User: How can a nanobody grip a mostly helical surface where greasy side chains lie among polar and charged ones? The target is a carrier domain-containing protein from Actinomycetes.

Target sequence: MPHEVTTSDLETMAREQFSRSLRDKPDPASLDLNQNMAESYGLTSLNKVLFLTSLCKVANIDLGHFAEEDFAAMRTLADVVATLAPYWKGSAQ

Starting nanobody: EVQLVESGGGLVQPGGSLTLSCAASGFTVSNAYMAWYRQAPGKKRELVAAIFTPDIRLFMDSVKGRFTISRDNAKNSVYLQMNSLRAEDTAVYYCARISTDDFEVESWGQGTLVTVSS

The predicted pose of the binder on its target:
């Protein structure tokens, strides 16, 4: 039954890419998805764009779906997962 | 070897315009994250603008609406169009290539001086 591809896989990717975008590289599992990325984790505007574009690359999601305003509206990792999930097709590629 | 060569700097009056060019070699700008930084005397080097896709760009607040950033893949080049220039825009401007692995600048150009003075 091919139904196990879920947003939890996308969430795992998001946690990993977000951790890489921070100077101290915290354990991805320790991240609180509901914390503000800039305020709670110190994500700079440049690193936010780098994080989001890298996440789209590893998740095989077309960046053409998004503009600067879409990235600005994503304040938490939960926002990121929710916004990208409609375009996430799983690990088939 | 990766090289970035800036040009287009010079002396311009307040309210004027300049276009900075960055010619790249050793990699393809269409697949790269590119940025312009500037450094004024006695100040830290600061990000001015970055381009990731045609629809995803980042600008520092003080230049939004005055500066634009673009790339020309055929010429393997990136441009910074600067309009409505002010004295505080005076700086050495650097082209940069940003690493997707650690989000640091991988390569810097030599810089081009922009002076905004009456």
């Amino acid at each position: 039954m091919p139904h196990e591809v879920t947003t939890s896989d996308l969430e795992t990717m998001a946690r990993e890419q977000f951790s890489r975008s921070l100077r101290d590289k915290p354990d991805p599992a320790s991240l609180d998805l509901n914390q503000n990325m800039a305020e709670s984790y110190g994500l700079t505007s440049l690193n936010k764009v780098l994080f989001l574009t890298s996440l789209c690359k590893v998740a095989n999601i077309d960046l053409g779906h998004f503009a600067e305003e879409d990235f600005a509206a994503m304040r938490t990792l939960a926002d990121v997962v929710a916004t990208l999930a409609p375009y996430w097709k799983g690990s088939a590629q | 070897e990766v090289q970035l060569v800036e040009s287009g700097g010079g002396l311009v009056q307040p309210g004027g315009s300049l276009t900075l060019s960055c010619a790249a070699s050793g990699f393809t700008v269409s697949n790269a994250y590119m940025a312009w930084y500037r450094q004024a005397p006695g100040k830290k080097r600061e990000l001015v603008a970055a381009i990731f896709t045609p629809d995803i760009r980042l600008f520092m607040d003080s230049v939004k609406g005055r500066f634009t950033i673009s790339r020309d893949n055929a010429k393997n080049s990136v441009y910074l169009q600067m309009n409505s220039l002010r004295a505080e825009d005076t700086a050495v401007y650097y082209c940069a290539r940003i690493s997707t692995d650690d989000f640091e600048v991988e390569s810097w150009g030599q810089g081009t001086l922009v002076t905004v003075s009456s």

Model: It has to bury nonpolar surface while leaving polar groups either a partner or access to water. Every structure and outcome here is computed, with binding judged from predicted interfaces rather than measured. Numbering runs sequentially along each chain, without an antibody scheme.

User: What does F52W/R57P do in the binder's CDR2?

Model: It comes out behind the starting design in the prediction. Tryptophan enlarges an aromatic side chain, while proline removes a positive charge and a backbone NH. Neither design has a reliably placed interface, so contacts cannot explain the difference.

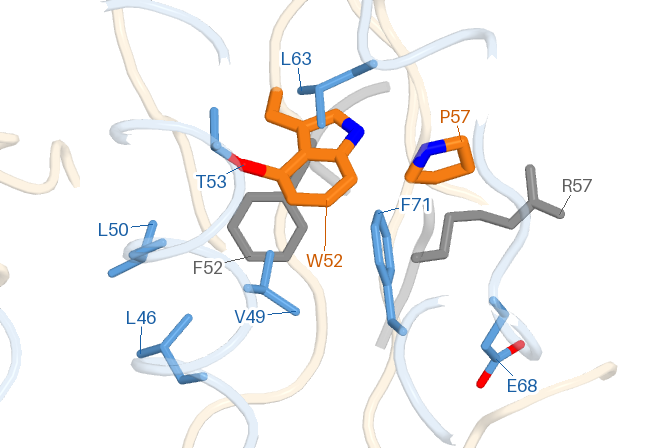
F52W/R57P, with old side chains in gray, new ones in orange and target residues, including Leu50, Thr53 and Glu68, in blue. Only one of the repeated predictions is pictured each time, with dashes for its possible hydrogen bonds; the text follows the consensus of the predictions, so the two can differ.

User: How about I98M/F103V in CDR3?

Model: The modelled interaction gets weaker than the start's. Methionine is more flexible than isoleucine, and valine offers less surface than phenylalanine, but the binding geometry is too uncertain to blame either.

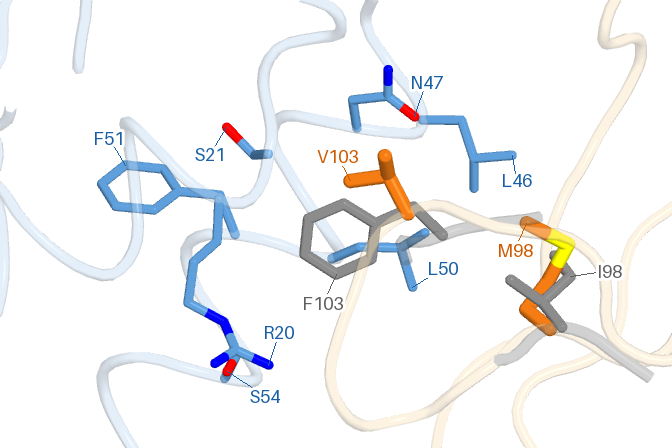
I98M/F103V with target residues including Leu46, Leu50 and Phe51.

User: And D55I/I56P in CDR2?

Model: This pair is predicted to destabilize the complex relative to the start. It removes a negative charge and constrains the loop's backbone, again without a dependable pose to interpret.

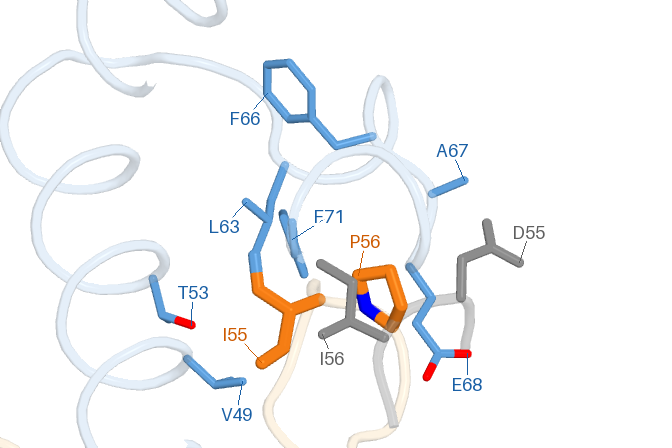
D55I/I56P with target residues including Leu63, Phe66 and Phe71.

User: What happens with F52N/F103L?

Model: It also falls behind in the prediction, so the starting design remains the current lead. Two aromatic rings give way to an amide and an aliphatic chain, but where these would meet the target is unresolved.

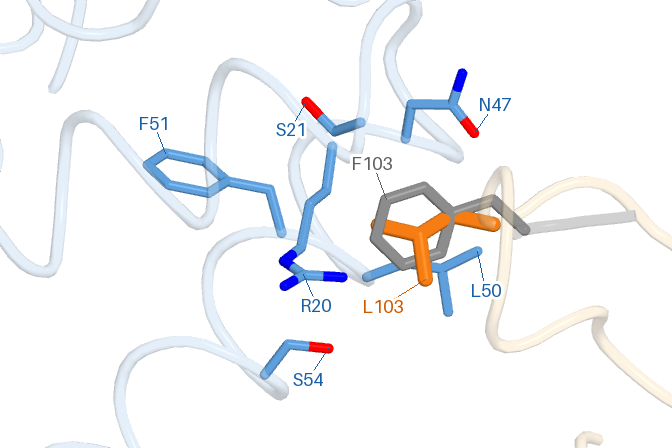
F103L with target residues including Leu50, Phe51 and Ser54.

User: What about Y33F/D55R, spanning CDR1 and CDR2?

Model: The modelled interaction gets far stronger, and both swaps enter the current lead. A well-defined pose appears, with binder Phe33 against target Thr53. Binder Arg55 hydrogen-bonds to the backbone of target Gly64, rests on Ala67 and shares a backbone-to-backbone hydrogen bond with Glu68.

Arginine's long side chain can donate a hydrogen bond to a backbone carbonyl, which aspartate's cannot. That may help seat the loop, although the two swaps are not separated here.

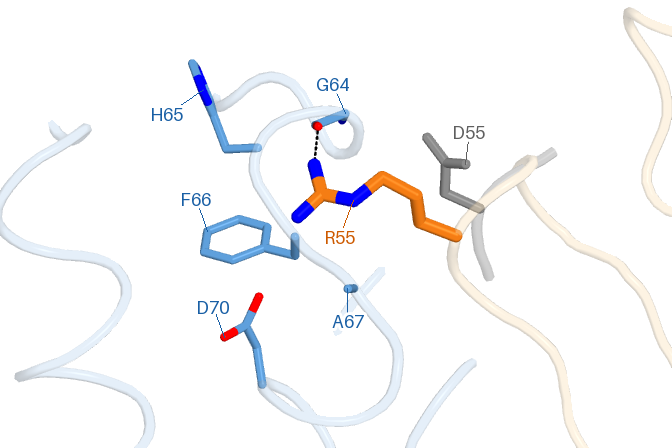
D55R with target residues including Gly64, His65 and Ala67.

User: From there, what does R55L/F103I do?

Model: It is predicted to destabilize the complex greatly, and the pose becomes uncertain. Leucine cannot reproduce arginine's side-chain hydrogen bonding, and isoleucine reshapes the spot where binder Phe103 meets target Leu50 and Thr53. Either change could matter.

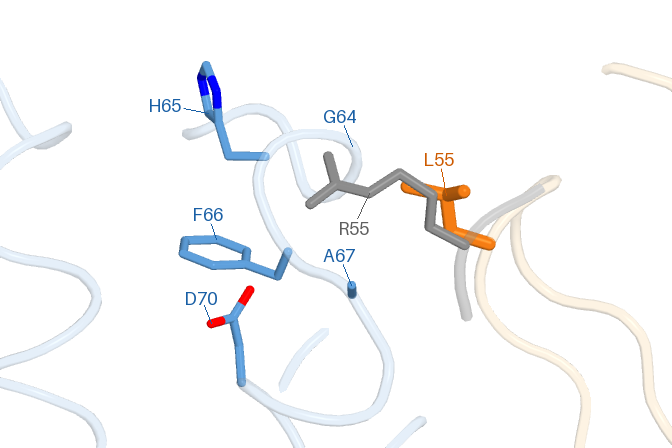
R55L with target residues including Gly64, Phe66 and Ala67.

User: How does I56R/L58Y fare?

Model: It lands far behind the current lead in the prediction, with no trustworthy placement. In the lead, binder Ile56 nestles among target Leu63, Phe66, Ala67 and Phe71, while binder Leu58 touches target Ser45 and Leu46. Burying a charge in that hydrophobic cluster is probably costly, and tyrosine may crowd position 58.

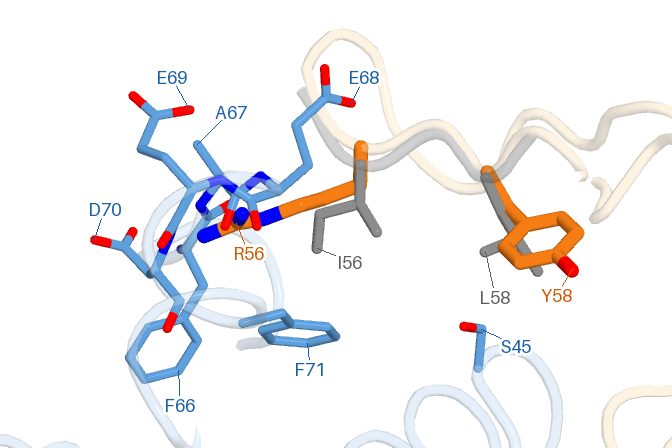
I56R/L58Y in an overlay with target residues including Ser45, Phe66 and Phe71.

User: And I56H/L58H at the same positions?

Model: The modelled interaction gets much weaker, and the docking is again unclear. Histidine is usually neutral, but its flat, polar ring may be a poor substitute for aliphatic chains on these largely nonpolar patches.

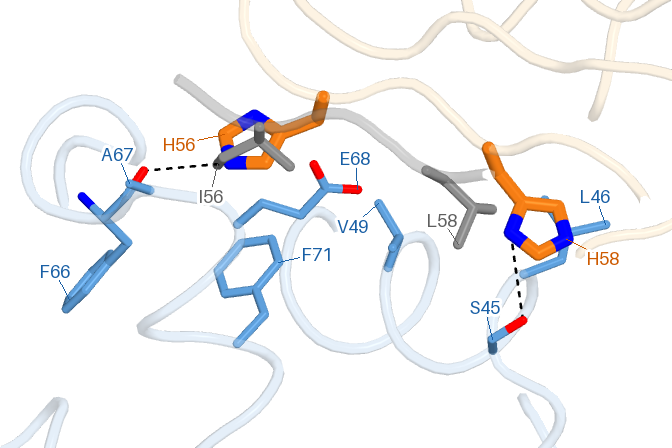
I56H/L58H with target residues including Leu46, Phe66 and Phe71.

User: What about I56R/L58V?

Model: A large destabilization is predicted, with no settled binding mode. Arg56 now fares badly beside both a larger and a smaller residue at 58, which points toward the arginine without isolating it.

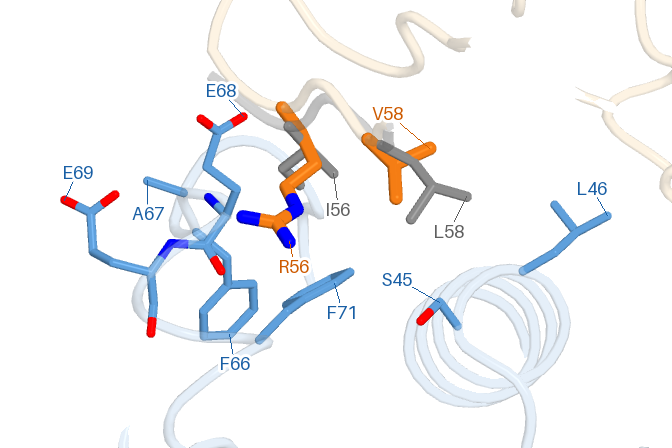
I56R/L58V in an overlay with target residues including Leu46, Phe66 and Phe71.

User: What does F33Y/F103L give?

Model: It comes out ahead in the prediction and becomes the current lead. Binder Tyr33 keeps the contact with target Thr53, and binder Leu103 covers target Leu50 and Thr53 as phenylalanine does. Elsewhere, binder Phe52 gains contact with Thr53, and target Ser45 loses its contact with binder Leu58 but gains a hydrogen bond to framework Asp61.

The benefit may come from this adjusted seating. Since position 33 is back to tyrosine, D55R also looks like the main source of the earlier gain.

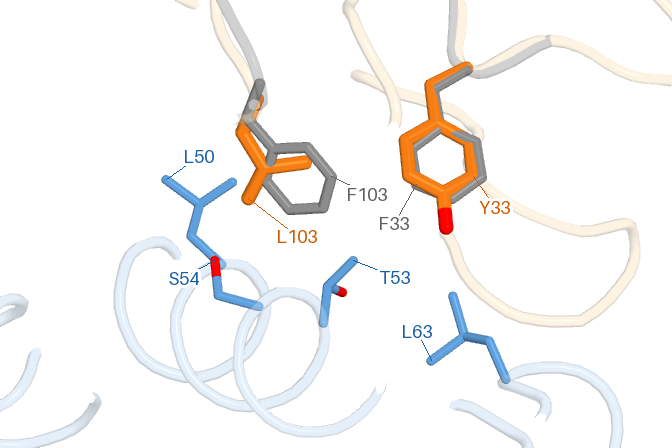
F33Y/F103L in an overlay with target Leu50, Thr53, Ser54 and Leu63.

User: How about F52Q/I56V?

Model: The modelled interaction weakens sharply, leaving no reliable pose. Glutamine puts a polar amide where binder Phe52 lies against target Leu50 and Thr53, and valine shortens the side chain reaching into the hydrophobic cluster. Both plausibly reduce nonpolar burial.

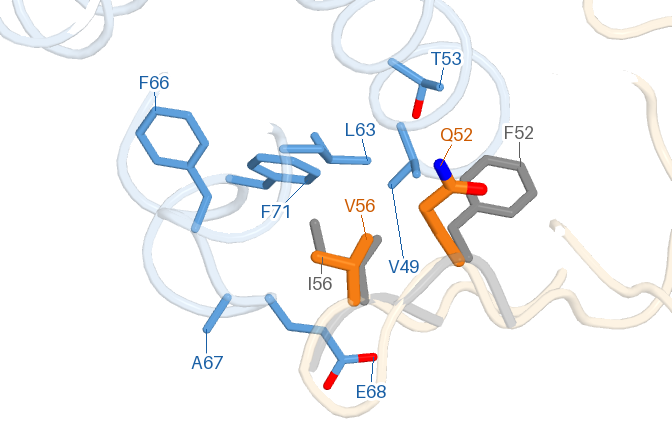
F52Q/I56V with target residues including Thr53, Leu63 and Phe71.

User: And F52L/L58A?

Model: This variant is predicted to stabilize the complex, and both swaps carry forward into the current lead. Binder Leu52 still touches target Thr53, and binder Ala58 still touches target Leu46 and Val49, but both positions give up Leu50. Meanwhile, Asp101 in CDR3 comes to rest against target Lys57. Smaller nonpolar side chains may let the surfaces settle together better, though neither swap can be credited alone.

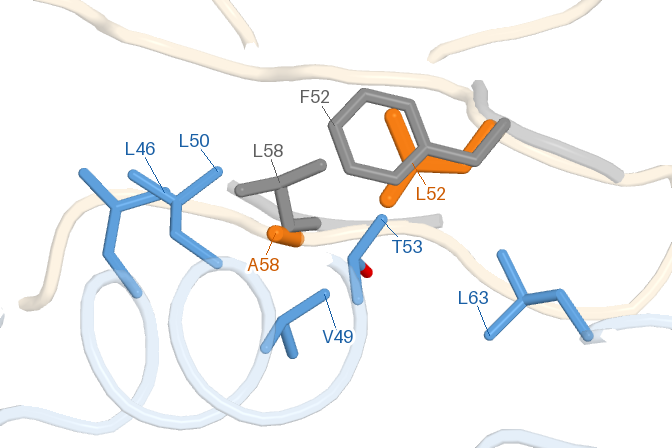
F52L/L58A with target residues including Leu46, Val49, Leu50 and Thr53.

User: What happens with R55V/I56R?

Model: It trails the current lead by a wide margin in the prediction, and its placement is doubtful. Valine has no side-chain donor for target Gly64, and the positive charge moves to the position facing the hydrophobic cluster. Where the arginine sits in this loop seems to matter.

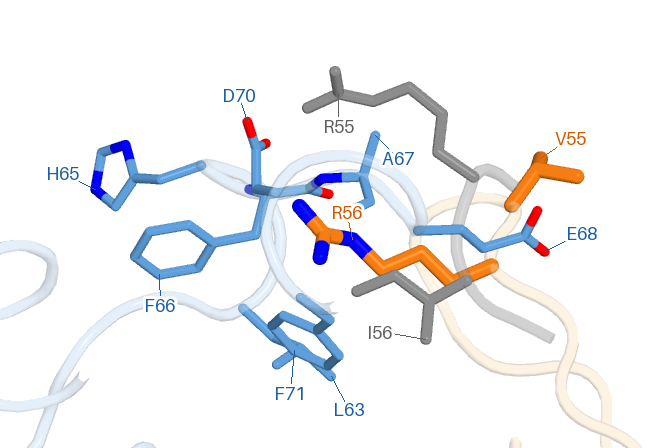
R55V/I56R in an overlay with target residues including Leu63, Phe66 and Ala67.

User: What does R57D/L103T do?

Model: It is predicted to destabilize the complex severely, with no clear pose. In the current lead, binder Arg57 lies against target Glu68, forming a salt bridge and a hydrogen bond from its own backbone. Aspartate would be expected to repel that glutamate. Threonine at 103 also offers target Leu50 less nonpolar surface, so the cost may be shared.

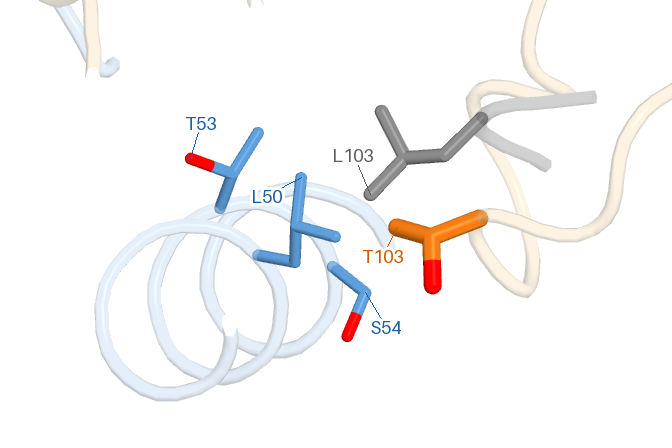
L103T with target Leu50, Thr53 and Ser54.

User: How does R55M/A58D compare?

Model: The modelled interaction gets far weaker, and the interface cannot be located with confidence. Methionine keeps much of arginine's length but lacks its donors for target Gly64. Aspartate would bring a charge up against target Leu46 and Val49, which cannot compensate for the water it sheds.

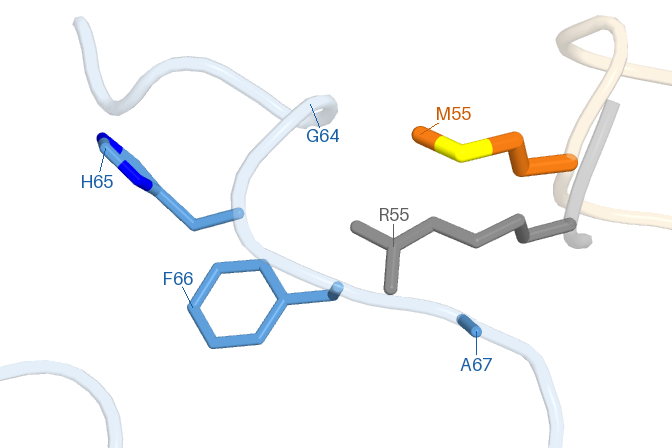
R55M with target Gly64, His65, Phe66 and Ala67.

User: And Y33F/I56L?

Model: It comes out behind in the prediction, so neither swap is kept. Binder Phe33 retains target Thr53 and adds Leu63, while binder Leu56 retains the hydrophobic cluster and adds target Glu68. However, binder Asp101 loses both its packing and its salt bridge with target Lys57. That loss may outweigh the added contacts, suggesting that even conservative swaps can disturb another loop.

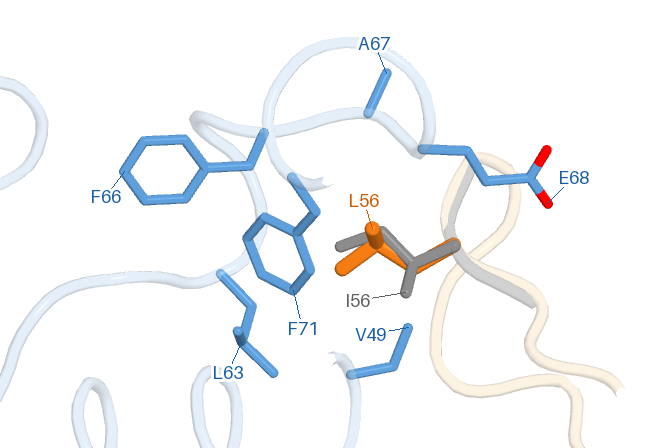
I56L with target residues including Leu63, Phe66, Glu68 and Phe71.

User: Which design ranks highest overall?

Model: The one carrying F52L/D55R/L58A/F103L relative to the start. It is far ahead of the start in the prediction and has a confidently modelled interface.

Its sequence: EVQLVESGGGLVQPGGSLTLSCAASGFTVSNAYMAWYRQAPGKKRELVAAILTPRIRAFMDSVKGRFTISRDNAKNSVYLQMNSLRAEDTAVYYCARISTDDLEVESWGQGTLVTVSS

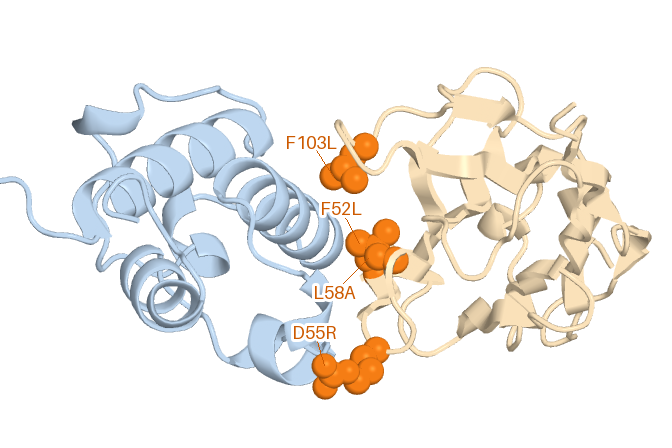
The whole final complex, with the target pale blue, the binder pale orange and side chains that differ from the start as orange spheres.

User: What does this target want from a binder?

Model: The predictions favor an interface centred on the binder's CDR2: Arg55 to hydrogen-bond with the target backbone at Gly64, Ile56 to fit among target Leu63, Phe66, Ala67 and Phe71, and Arg57 to pair with target Glu68.

Along the target helix bearing Leu46, Val49, Leu50 and Thr53, they favor modest nonpolar binder side chains, namely Leu52, Ala58 and Leu103, alongside Tyr33 and framework Leu47. Binder Asp61 and Asp101 supply polar partners for target Ser45 and Lys57.

Because the swaps come in pairs, each individual preference is an inference. With that limit, the predictions argue against charged or polar side chains at binder positions 52, 56, 58 and 103, against replacing either arginine or reshaping Ile56, and against adding local contacts at the expense of a salt bridge elsewhere.